Biochemist: The starting design is an antibody Fv against a D-Ala-D-Ala carboxypeptidase family metallohydrolase from Butyricimonas.

Target: MRLSNNFKLEEFERSNTAGQLGIDNTAPREAIDNLSRLCTLLLQPLRDYYKTKIFINSGYRSPDLNTRIGGTPNSQHLRGQAADIRFTGMDTLPDVLKKYGVSFDQLIIYPTFVHLSYVSVKENRKQIIYK

Starting design: VH: QVQLQQSGPELVKPGASVKISCKASGYTFTGYYMSWVKQRPGEGPEWIGRILPSLGVISSTGKFKDKATLTADKSSNTAYIHLSSLTSEDSAVYFCARQLKPYGLDYWGQGTTLTVSS VL: DIQMTQSPASLSASVGEAVTITCRLSENVDYKLAWYQQKQGKSPQLLVYRASTLAEGVPSRFSGSGSGTQFSLKINSLQPEDFGTYYCQHDKNGLYTFGGGTKLEIK

Modelled complex:
């Protein structure tokens, strides 16, 4: 299932850990709707702006998968509202989000990837956290 | 209350250019795609393209790539369509419309009638 | 490019009747289809999005169904205000296309 021009549902469901442990990581309908929002309103616009591929390290996490990898009980990945991504030029992402007033919920910056989330225009916090 | 207010009717000569405005109010302008739609008399709507005002990224059909330029001014909450090298084929009503998340156009402007006449 | 065929092109029906309008596409769009009503001289108005979700304020006599390549809009118990032209619209990878329309006349 294609969620936007450059993003397919399968990229967000993919997990080596789930495959190795036999965990079903198929996203339910509500998570698919949230992933569609994340892609259409945030990831795809960023992809088009940067003109580079955005790799999905982790997207949707089923409750079992989230527990096995030590995720928090309230992780936005459980609802399909977040993705851990990497791409060329991501070091500039905090500045781009601020400069252009992009609507997003959380950006969490890790050494080799970023966590980016979207809830809704009204609920998005525009929060930037460095780890 | 979401409102999309478009600029008034335009009467122009062939070969000219025109810029149609769409002023948004009642919602966060930068958080939603704005689409433009063409409708000739007696015909169905034809989607031209869309812009996300925050990043300024544009999607459009190839048919309109050399005809229409989409822009947005975040300080005035206004989207624009610039139509160039006008011919009689460009005579139509042009609508702006806000995208309801990924799936539809939920609020429409009142339309702007463009007449290209020698 | 995705070809869309709306049928019928025009339809006459009496108040209180049920009608069904169909939209057939040449390619699979999953559930990414919307329906609009347009009255003469007015802007289109969104009725249904995601194939079957009613837009806010739309009467429950309207319903959408289908997925993939074939979709339907059903109007139960037609009212006088339901006359006009109905369009389907798909979203394929961020590119929108409208159908040719179905003109609904009330008798």
């Amino acid at each position: 299932m294609r969620l936007s021009n450059n993003f397919k549902l399968e990229e967000f469901e993919r997990s080596n850990t789930a495959g190795q442990l036999g965990i079903d990581n198929t996203a339910p309908r509500e998570a698919i709707d949230n992933l569609s929002r994340l892609c259409t309103l945030l990831l795809q616009p960023l992809r088009d702006y940067y003109k580079t591929k955005i790799f999905i390290n982790s997207g949707y996490r089923s409750p079992d998968l989230n527990t096995r990898i030590g995720g928090t009980p309230n992780s936005q990945h459980l609802r399909g509202q977040a993705a851990d991504i990497r791409f060329t030029g991501m070091d500039t992402l905090p500045d781009v989000l601020k400069k252009y007033g992009v609507s997003f919920d959380q950006l969490i910056i890790y050494p080799t990837f970023v966590h980016l989330s979207y809830v809704s225009v009204k609920e998005n916090r525009k929060q930037i956290i460095y780890k | 209350q979401v409102q999309l207010q478009q600029s008034g009717p335009e009467l122009v000569k062939p070969g000219a250019s025109v810029k149609i405005s769409c002023k948004a109010s009642g919602y966060t302008f930068t958080g939603y795609y704005m689409s433009w739609v063409k409708q000739r008399p007696g015909e169905g709507p034809e989607w031209i393209g869309r812009i996300l005002p925050s990043l300024g990224v544009i999607s459009s059909t190839g048919k309109f790539k050399d005809k229409a330029t989409l822009t947005a001014d975040k300080s005035s909450n206004t989207a624009y369509i610039h139509l160039s090298s006008l011919t009689s084929e460009d005579s139509a009503v042009y609508f702006c419309a806000r995208q309801l998340k990924p799936y539809g156009l939920d609020y429409w402007g009142q339309g702007t009638t463009l007449t290209v006449s020698s | 490019d995705i070809q869309m065929t709306q049928s019928p092109a025009s339809l006459s029906a009496s108040v209180g009747e049920a009608v069904t309008i169909t939209c057939r596409l040449s390619e699979n769009v999953d559930y990414k289809l919307a329906w609009y009503q347009q009255k003469q001289g007015k802007s289109p108005q969104l009725l249904v999005y995601r194939a079957s979700t009613l837009a806010e304020g739309v009467p429950s006599r309207f319903s959408g169904s289908g997925s993939g390549t074939q979709f339907s809009l059903k109007i139960n118990s037609l009212q006088p205000e339901d006359f006009g032209t109905y369009y389907c619209q798909h979203d394929k990878n961020g590119l929108y296309t409208f159908g040719g329309g179905t003109k609904l006349e009330i008798k």

How does it sit?

Structural biologist: All structures and binding outcomes here are computed, not measured. HC and LC mark the antibody's heavy and light chains, each numbered sequentially; unprefixed residues are the target's.

In CDR-H2, HC L55 nestles among target P45, L46, Y49, Y100 and V102. HC Y33 hydrogen-bonds to the T40 backbone, CDR-H3 lies along the helix bearing S36 and R37, and the light chain meets the target's N-terminus and D33.

Biochemist: Is HC T28M + HC Y32W + HC K101W + LC N93L predicted to bind more tightly than this baseline?

Structural biologist: No, far less tightly. Originally HC T28 and HC Y32 touch V121, HC K101 lies against R37, and LC N93 hydrogen-bonds to R2. The variant cannot be placed reliably, so the cause is unclear.

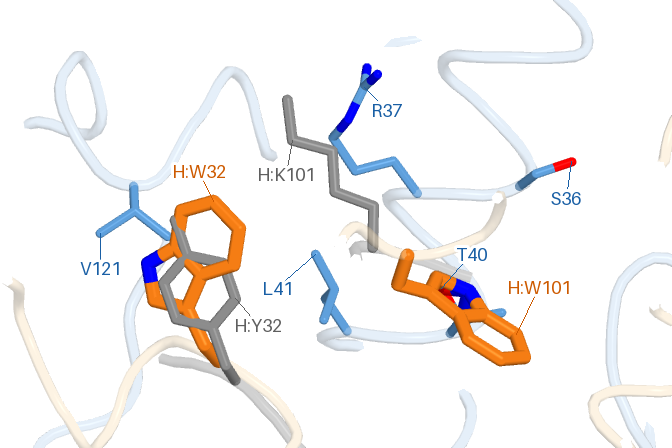
HC K101W and HC Y32W near target R37 and V121, with old side chains gray, new ones orange and target residues blue. Each close-up shows one of several predicted models, with close polar atoms joined by dashes; only those that persist from model to model count as bonds in the text.

Biochemist: What consequence does HC V57D + LC D30K have?

Structural biologist: Predicted binding becomes much weaker, with no dependable pose. HC V57 rests on P45, D48 and Y49, while LC D30 grazes M1 and R2. Either new charge might be repelled, aspartate by D48 or lysine by R2.

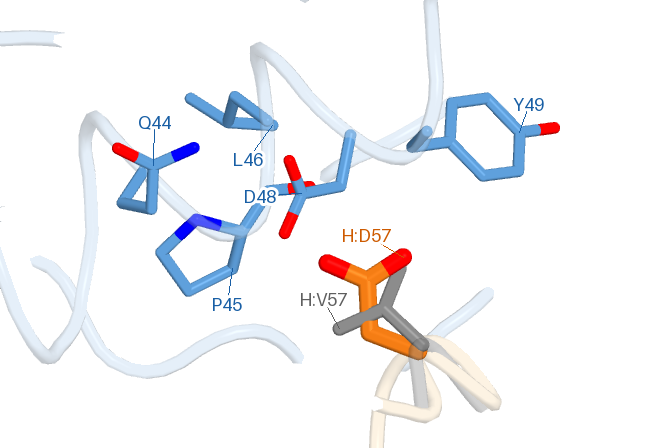
HC V57D laid onto the earlier pose, near target P45, D48 and Y49.

Biochemist: Does HC L52Y leave binding intact?

Structural biologist: Yes, and it improves predicted binding, becoming the baseline. Leucine touches only P45; tyrosine also reaches L41 and hydrogen-bonds to its backbone. The larger ring probably fills this space better. Elsewhere, HC Y103 gains a hydrogen bond to the L3 backbone, and HC K101 no longer sits close to positive R37.

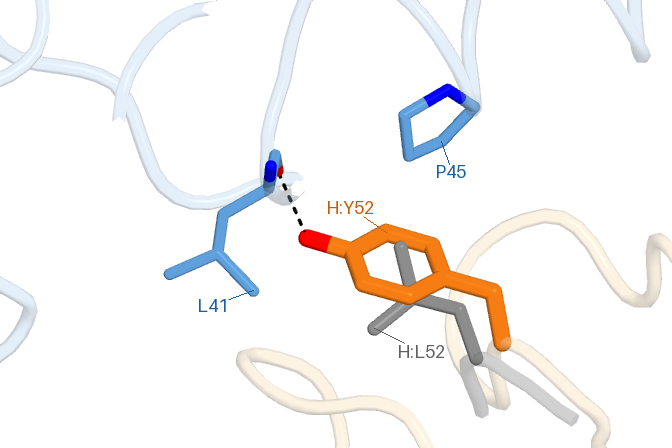
HC L52Y beside target L41 and P45.

Biochemist: Does LC K92Y + LC N93Y tighten or loosen the modelled complex?

Structural biologist: It loosens it. LC position 92 makes no lasting contact either way, while LC Y93 trades a hydrogen bond to R2 for packing against R2 and N5. HC Y103 also loses its bond to L3. The new packing may not repay those losses.

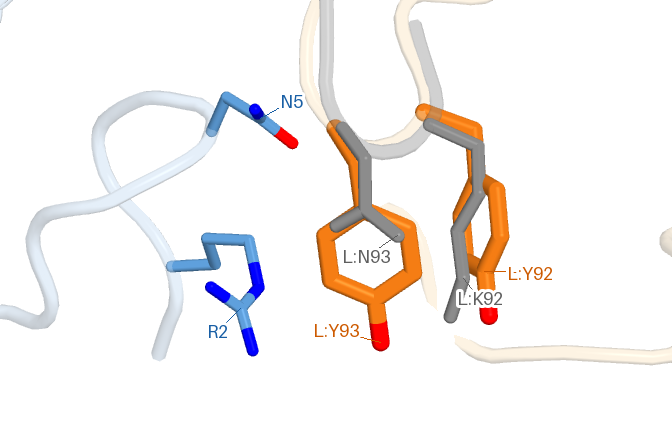
LC K92Y + LC N93Y with target R2 and N5.

Biochemist: What does HC Y32L + HC Y52I + HC P102D + LC D30E do to affinity?

Structural biologist: It sharply lowers predicted affinity. The old residues touch V121, L41 and P45, S36, and M1, respectively. Losing the HC Y52 ring may contribute, but no trustworthy pose emerges to explain the drop.

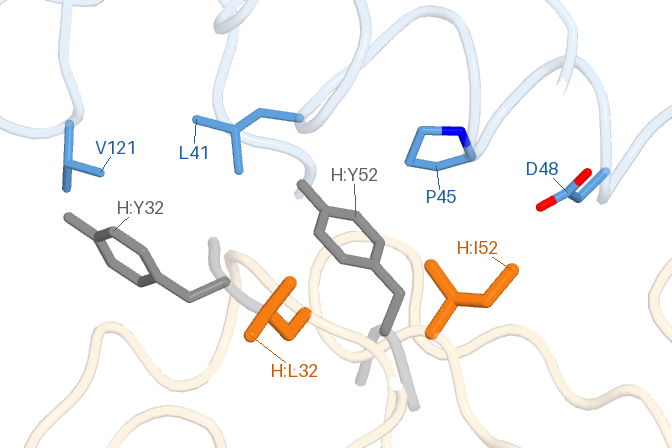
HC Y52I and HC Y32L with target L41, P45 and V121.

Biochemist: Is HC P102S expected to increase affinity?

Structural biologist: No, a decrease is expected. Proline sits against S36, whereas serine only brushes S36, R37 and T40, and LC D30 loses contact with M1. Proline's rigidity may help shape the loop.

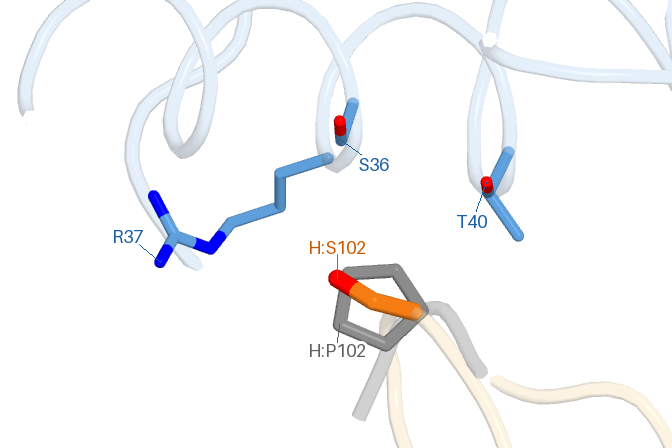
HC P102S beside target S36, R37 and T40.

Biochemist: Does HC Y33Q + LC S52E bind more tightly than the baseline?

Structural biologist: No, far less tightly in the prediction. Glutamine keeps the hydrogen bond to the T40 backbone but loses tyrosine's contact with P45. LC S52 skims R29, and glutamate finds no stable partner. I suspect the missing ring, though the edits are not separated.

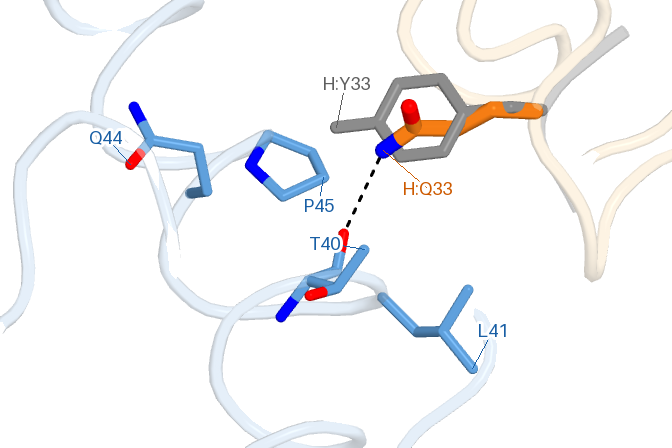
HC Y33Q beside target T40, L41 and P45.

Biochemist: What follows from HC L55V?

Structural biologist: Predicted binding becomes much weaker, and the pose is uncertain. Valine is still hydrophobic, but it is shorter and branches earlier, so it probably cannot reach into the pocket that leucine occupies between L46, Y49, Y100 and V102.

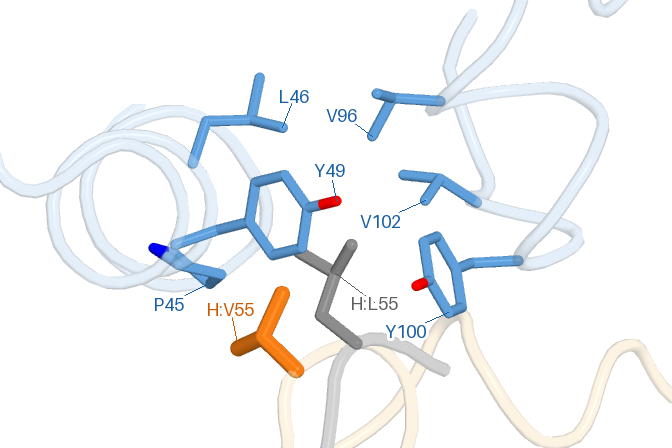
HC L55V among target P45, L46, Y49, Y100 and V102.

Biochemist: Does HC K101D + LC N93Y leave binding intact?

Structural biologist: Yes, predicted binding improves, and both edits join the baseline. HC K101 has no steady partner, whereas aspartate forms a salt bridge with R37. LC Y93 again swaps a hydrogen bond for packing against R2 and N5, and LC Y31 gains contact with R29 and a hydrogen bond to D33. The charge reversal plausibly helps, but is not tested alone.

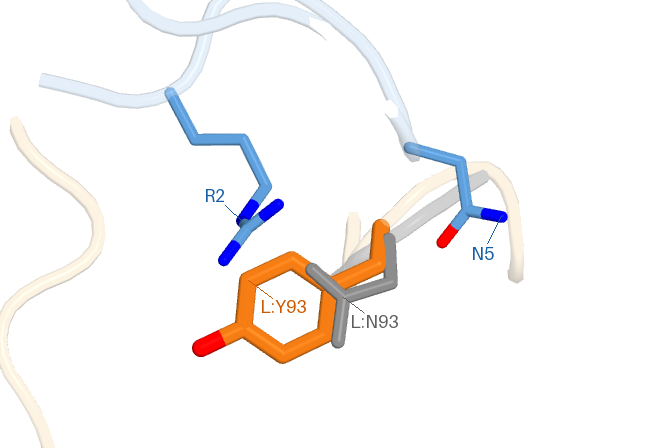
LC N93Y beside target R2 and N5.

Biochemist: Does HC S54A + HC L100E + LC K92Y + LC L95P tighten or loosen the modelled complex?

Structural biologist: It tightens it, and all four carry forward. HC A54 keeps serine's contact with V102. Two previously idle positions engage: HC E100 lies against L41, and LC Y92 meets R2 and hydrogen-bonds to its backbone. LC position 95 stays off the target, but the neighbouring LC G94 backbone now bonds to N5, perhaps because proline reshapes the loop.

The gain comes despite losing the R37 salt bridge and HC P102's packing. No single edit can take the credit, and LC K92Y found no partner earlier, so its surroundings seem to matter.

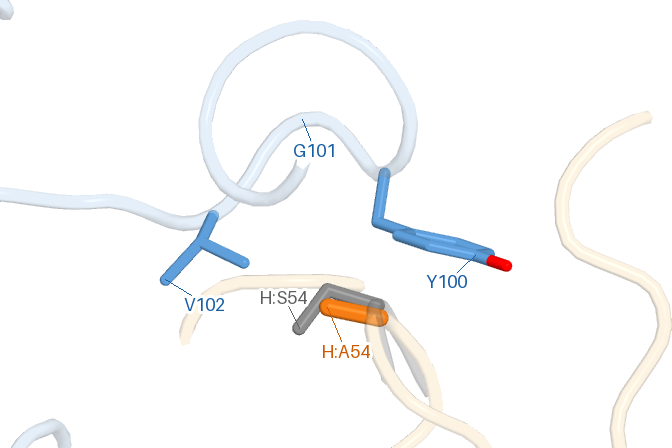
HC S54A near target Y100, G101 and V102.

Biochemist: What does HC Y52F do to affinity?

Structural biologist: Nothing meaningful; predicted affinity holds steady, and the baseline keeps tyrosine. Phenylalanine loses the backbone hydrogen bond but still covers L41 and P45, suggesting that the ring matters more than the hydroxyl.

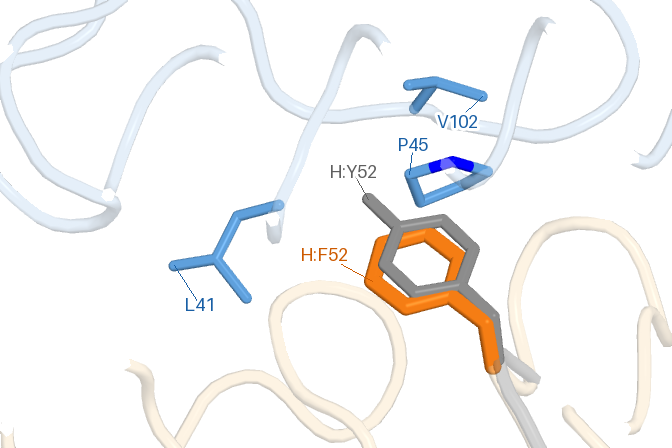
HC Y52F beside target L41 and P45.

Biochemist: Is LC R50E expected to increase affinity?

Structural biologist: No real change is expected, so arginine stays. It pairs with D33 but sits near positive R29 and R37. Glutamate pairs with R29 but sits near negative D33. On this mixed surface, either charge seems to bring both attraction and repulsion.

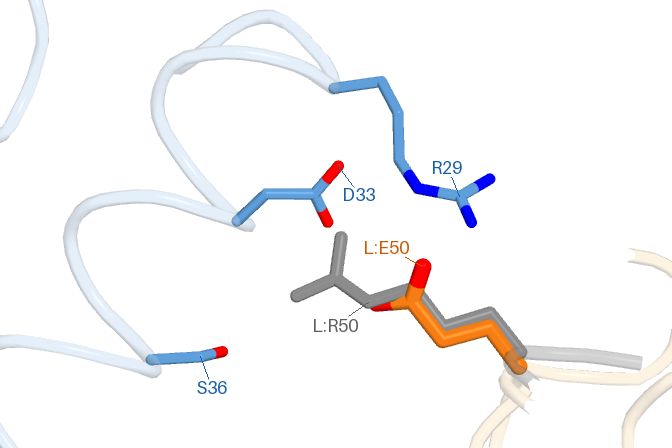
LC R50E near target R29 and D33.

Biochemist: Does HC Y52L + HC D101K bind more tightly than the baseline?

Structural biologist: No, it is predicted to bind far less tightly. Leucine keeps P45 but loses both the packing and the hydrogen bond with L41, and LC Y31 slips off M1. Lysine touches T40 as aspartate does. The lost ring and a positive charge returning near R37 could both contribute.

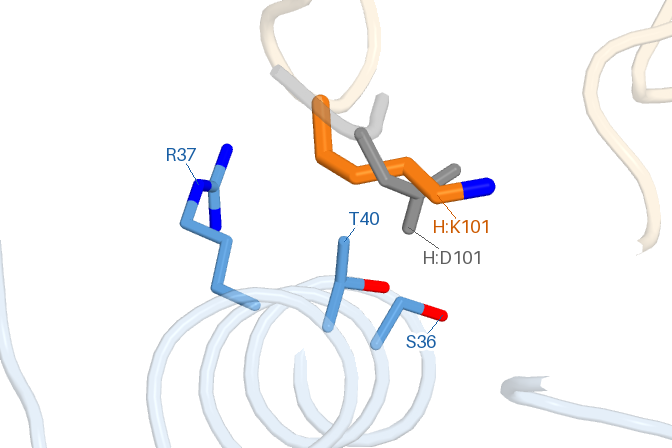
HC D101K near target S36, R37 and T40.

Biochemist: What consequence does HC L55Y have?

Structural biologist: Computed binding becomes much weaker. Tyrosine keeps leucine's partners and adds V96, but HC Y52 loses its packing with L41, HC V57 leaves P45, and HC K74 loses its hydrogen bond to the target Y100 backbone. The bulkier ring probably props the surrounding interface apart.

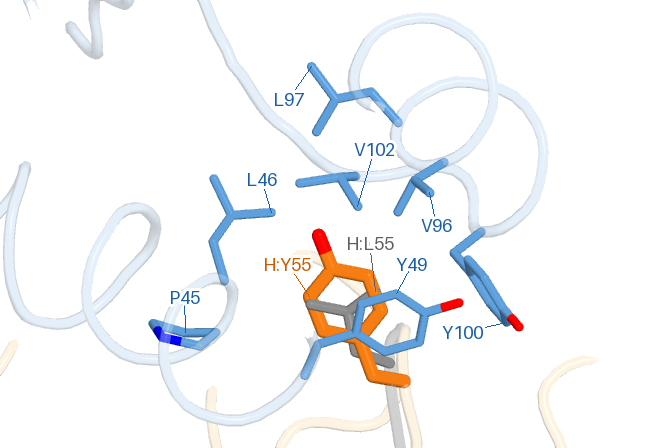
HC L55Y among target P45, L46, Y49, V96, Y100 and V102.

Biochemist: Does HC A54Y + HC P102R + LC K32W + LC G94Y leave binding intact?

Structural biologist: No, it severely impairs predicted binding. HC Y54 extends beyond V102 to G101 and S103. HC R102 replaces a glancing contact with R37 with hydrogen bonds to R2, L3 and S36, and LC Y94 adds packing against N5. LC W32 meets S36 but gives up lysine's bond to the R2 backbone. These are mostly gains, so the contacts do not explain the result.

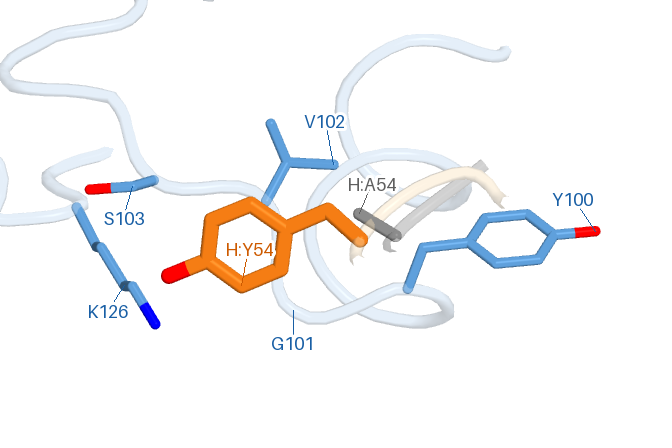
HC A54Y near target G101, V102 and S103.

Biochemist: Does HC Y33Q + HC Y52L tighten or loosen the modelled complex?

Structural biologist: It loosens it greatly. HC Q33 keeps the T40 hydrogen bond but loses the ring's packing against T40, L41 and P45, while HC L52 retains only P45. This again suggests that the patch needs aromatic cover.

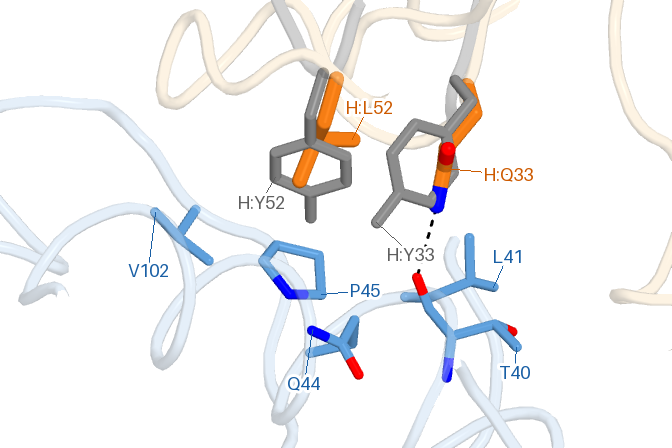
HC Y33Q + HC Y52L beside target T40, L41 and P45.

Biochemist: What does HC D101G do to affinity?

Structural biologist: Predicted affinity holds about steady, and aspartate stays. In this baseline it leans on T40 without a salt bridge. Glycine hardly reaches T40 or L41, but other contacts may compensate: HC P102 with S36, HC Y103 with R37, and a hydrogen bond from LC Y96 to N5.

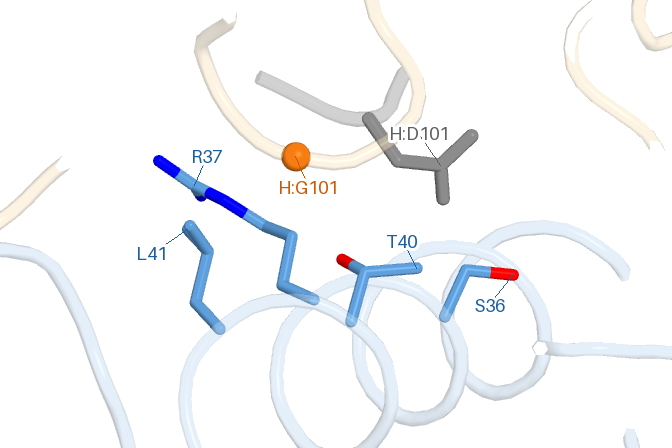
HC D101G near target R37, T40 and L41.

Biochemist: Which design comes out best overall?

Structural biologist: The one carrying HC L52Y + HC S54A + HC L100E + HC K101D + LC K92Y + LC N93Y + LC L95P. It is predicted to bind far better than the start, with a confidently modelled interface.

Final design: VH: QVQLQQSGPELVKPGASVKISCKASGYTFTGYYMSWVKQRPGEGPEWIGRIYPALGVISSTGKFKDKATLTADKSSNTAYIHLSSLTSEDSAVYFCARQEDPYGLDYWGQGTTLTVSS VL: DIQMTQSPASLSASVGEAVTITCRLSENVDYKLAWYQQKQGKSPQLLVYRASTLAEGVPSRFSGSGSGTQFSLKINSLQPEDFGTYYCQHDYYGPYTFGGGTKLEIK

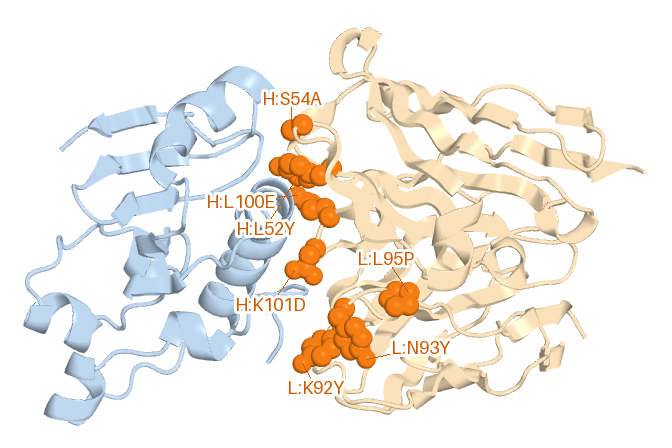
The final complex, with the target pale blue, the binder pale orange and side chains that differ from the start as orange spheres.

Biochemist: So what does this target want from a binder?

Structural biologist: The predictions favor a closely fitted hydrophobic core. Leucine suits HC position 55, in the pocket lined by P45, L46, Y49, Y100 and V102. HC position 52 favors an aromatic ring over L41 and P45, either tyrosine or phenylalanine. HC Y33 beside T40 also appears important, though that evidence comes from combined edits.

Around this core, the best design keeps a small residue at HC position 54 and valine at HC position 57, and sets LC Y92 and LC Y93 against R2, a pairing favored only alongside other edits. HC position 101 accepts aspartate or glycine, and LC position 50 takes either charge.

The predictions argue against shrinking or enlarging HC L55, removing the core rings, or swapping HC P102 for serine, and more tentatively against placing like charges beside target D48 or R37. Extra contacts alone do not ensure better predicted binding.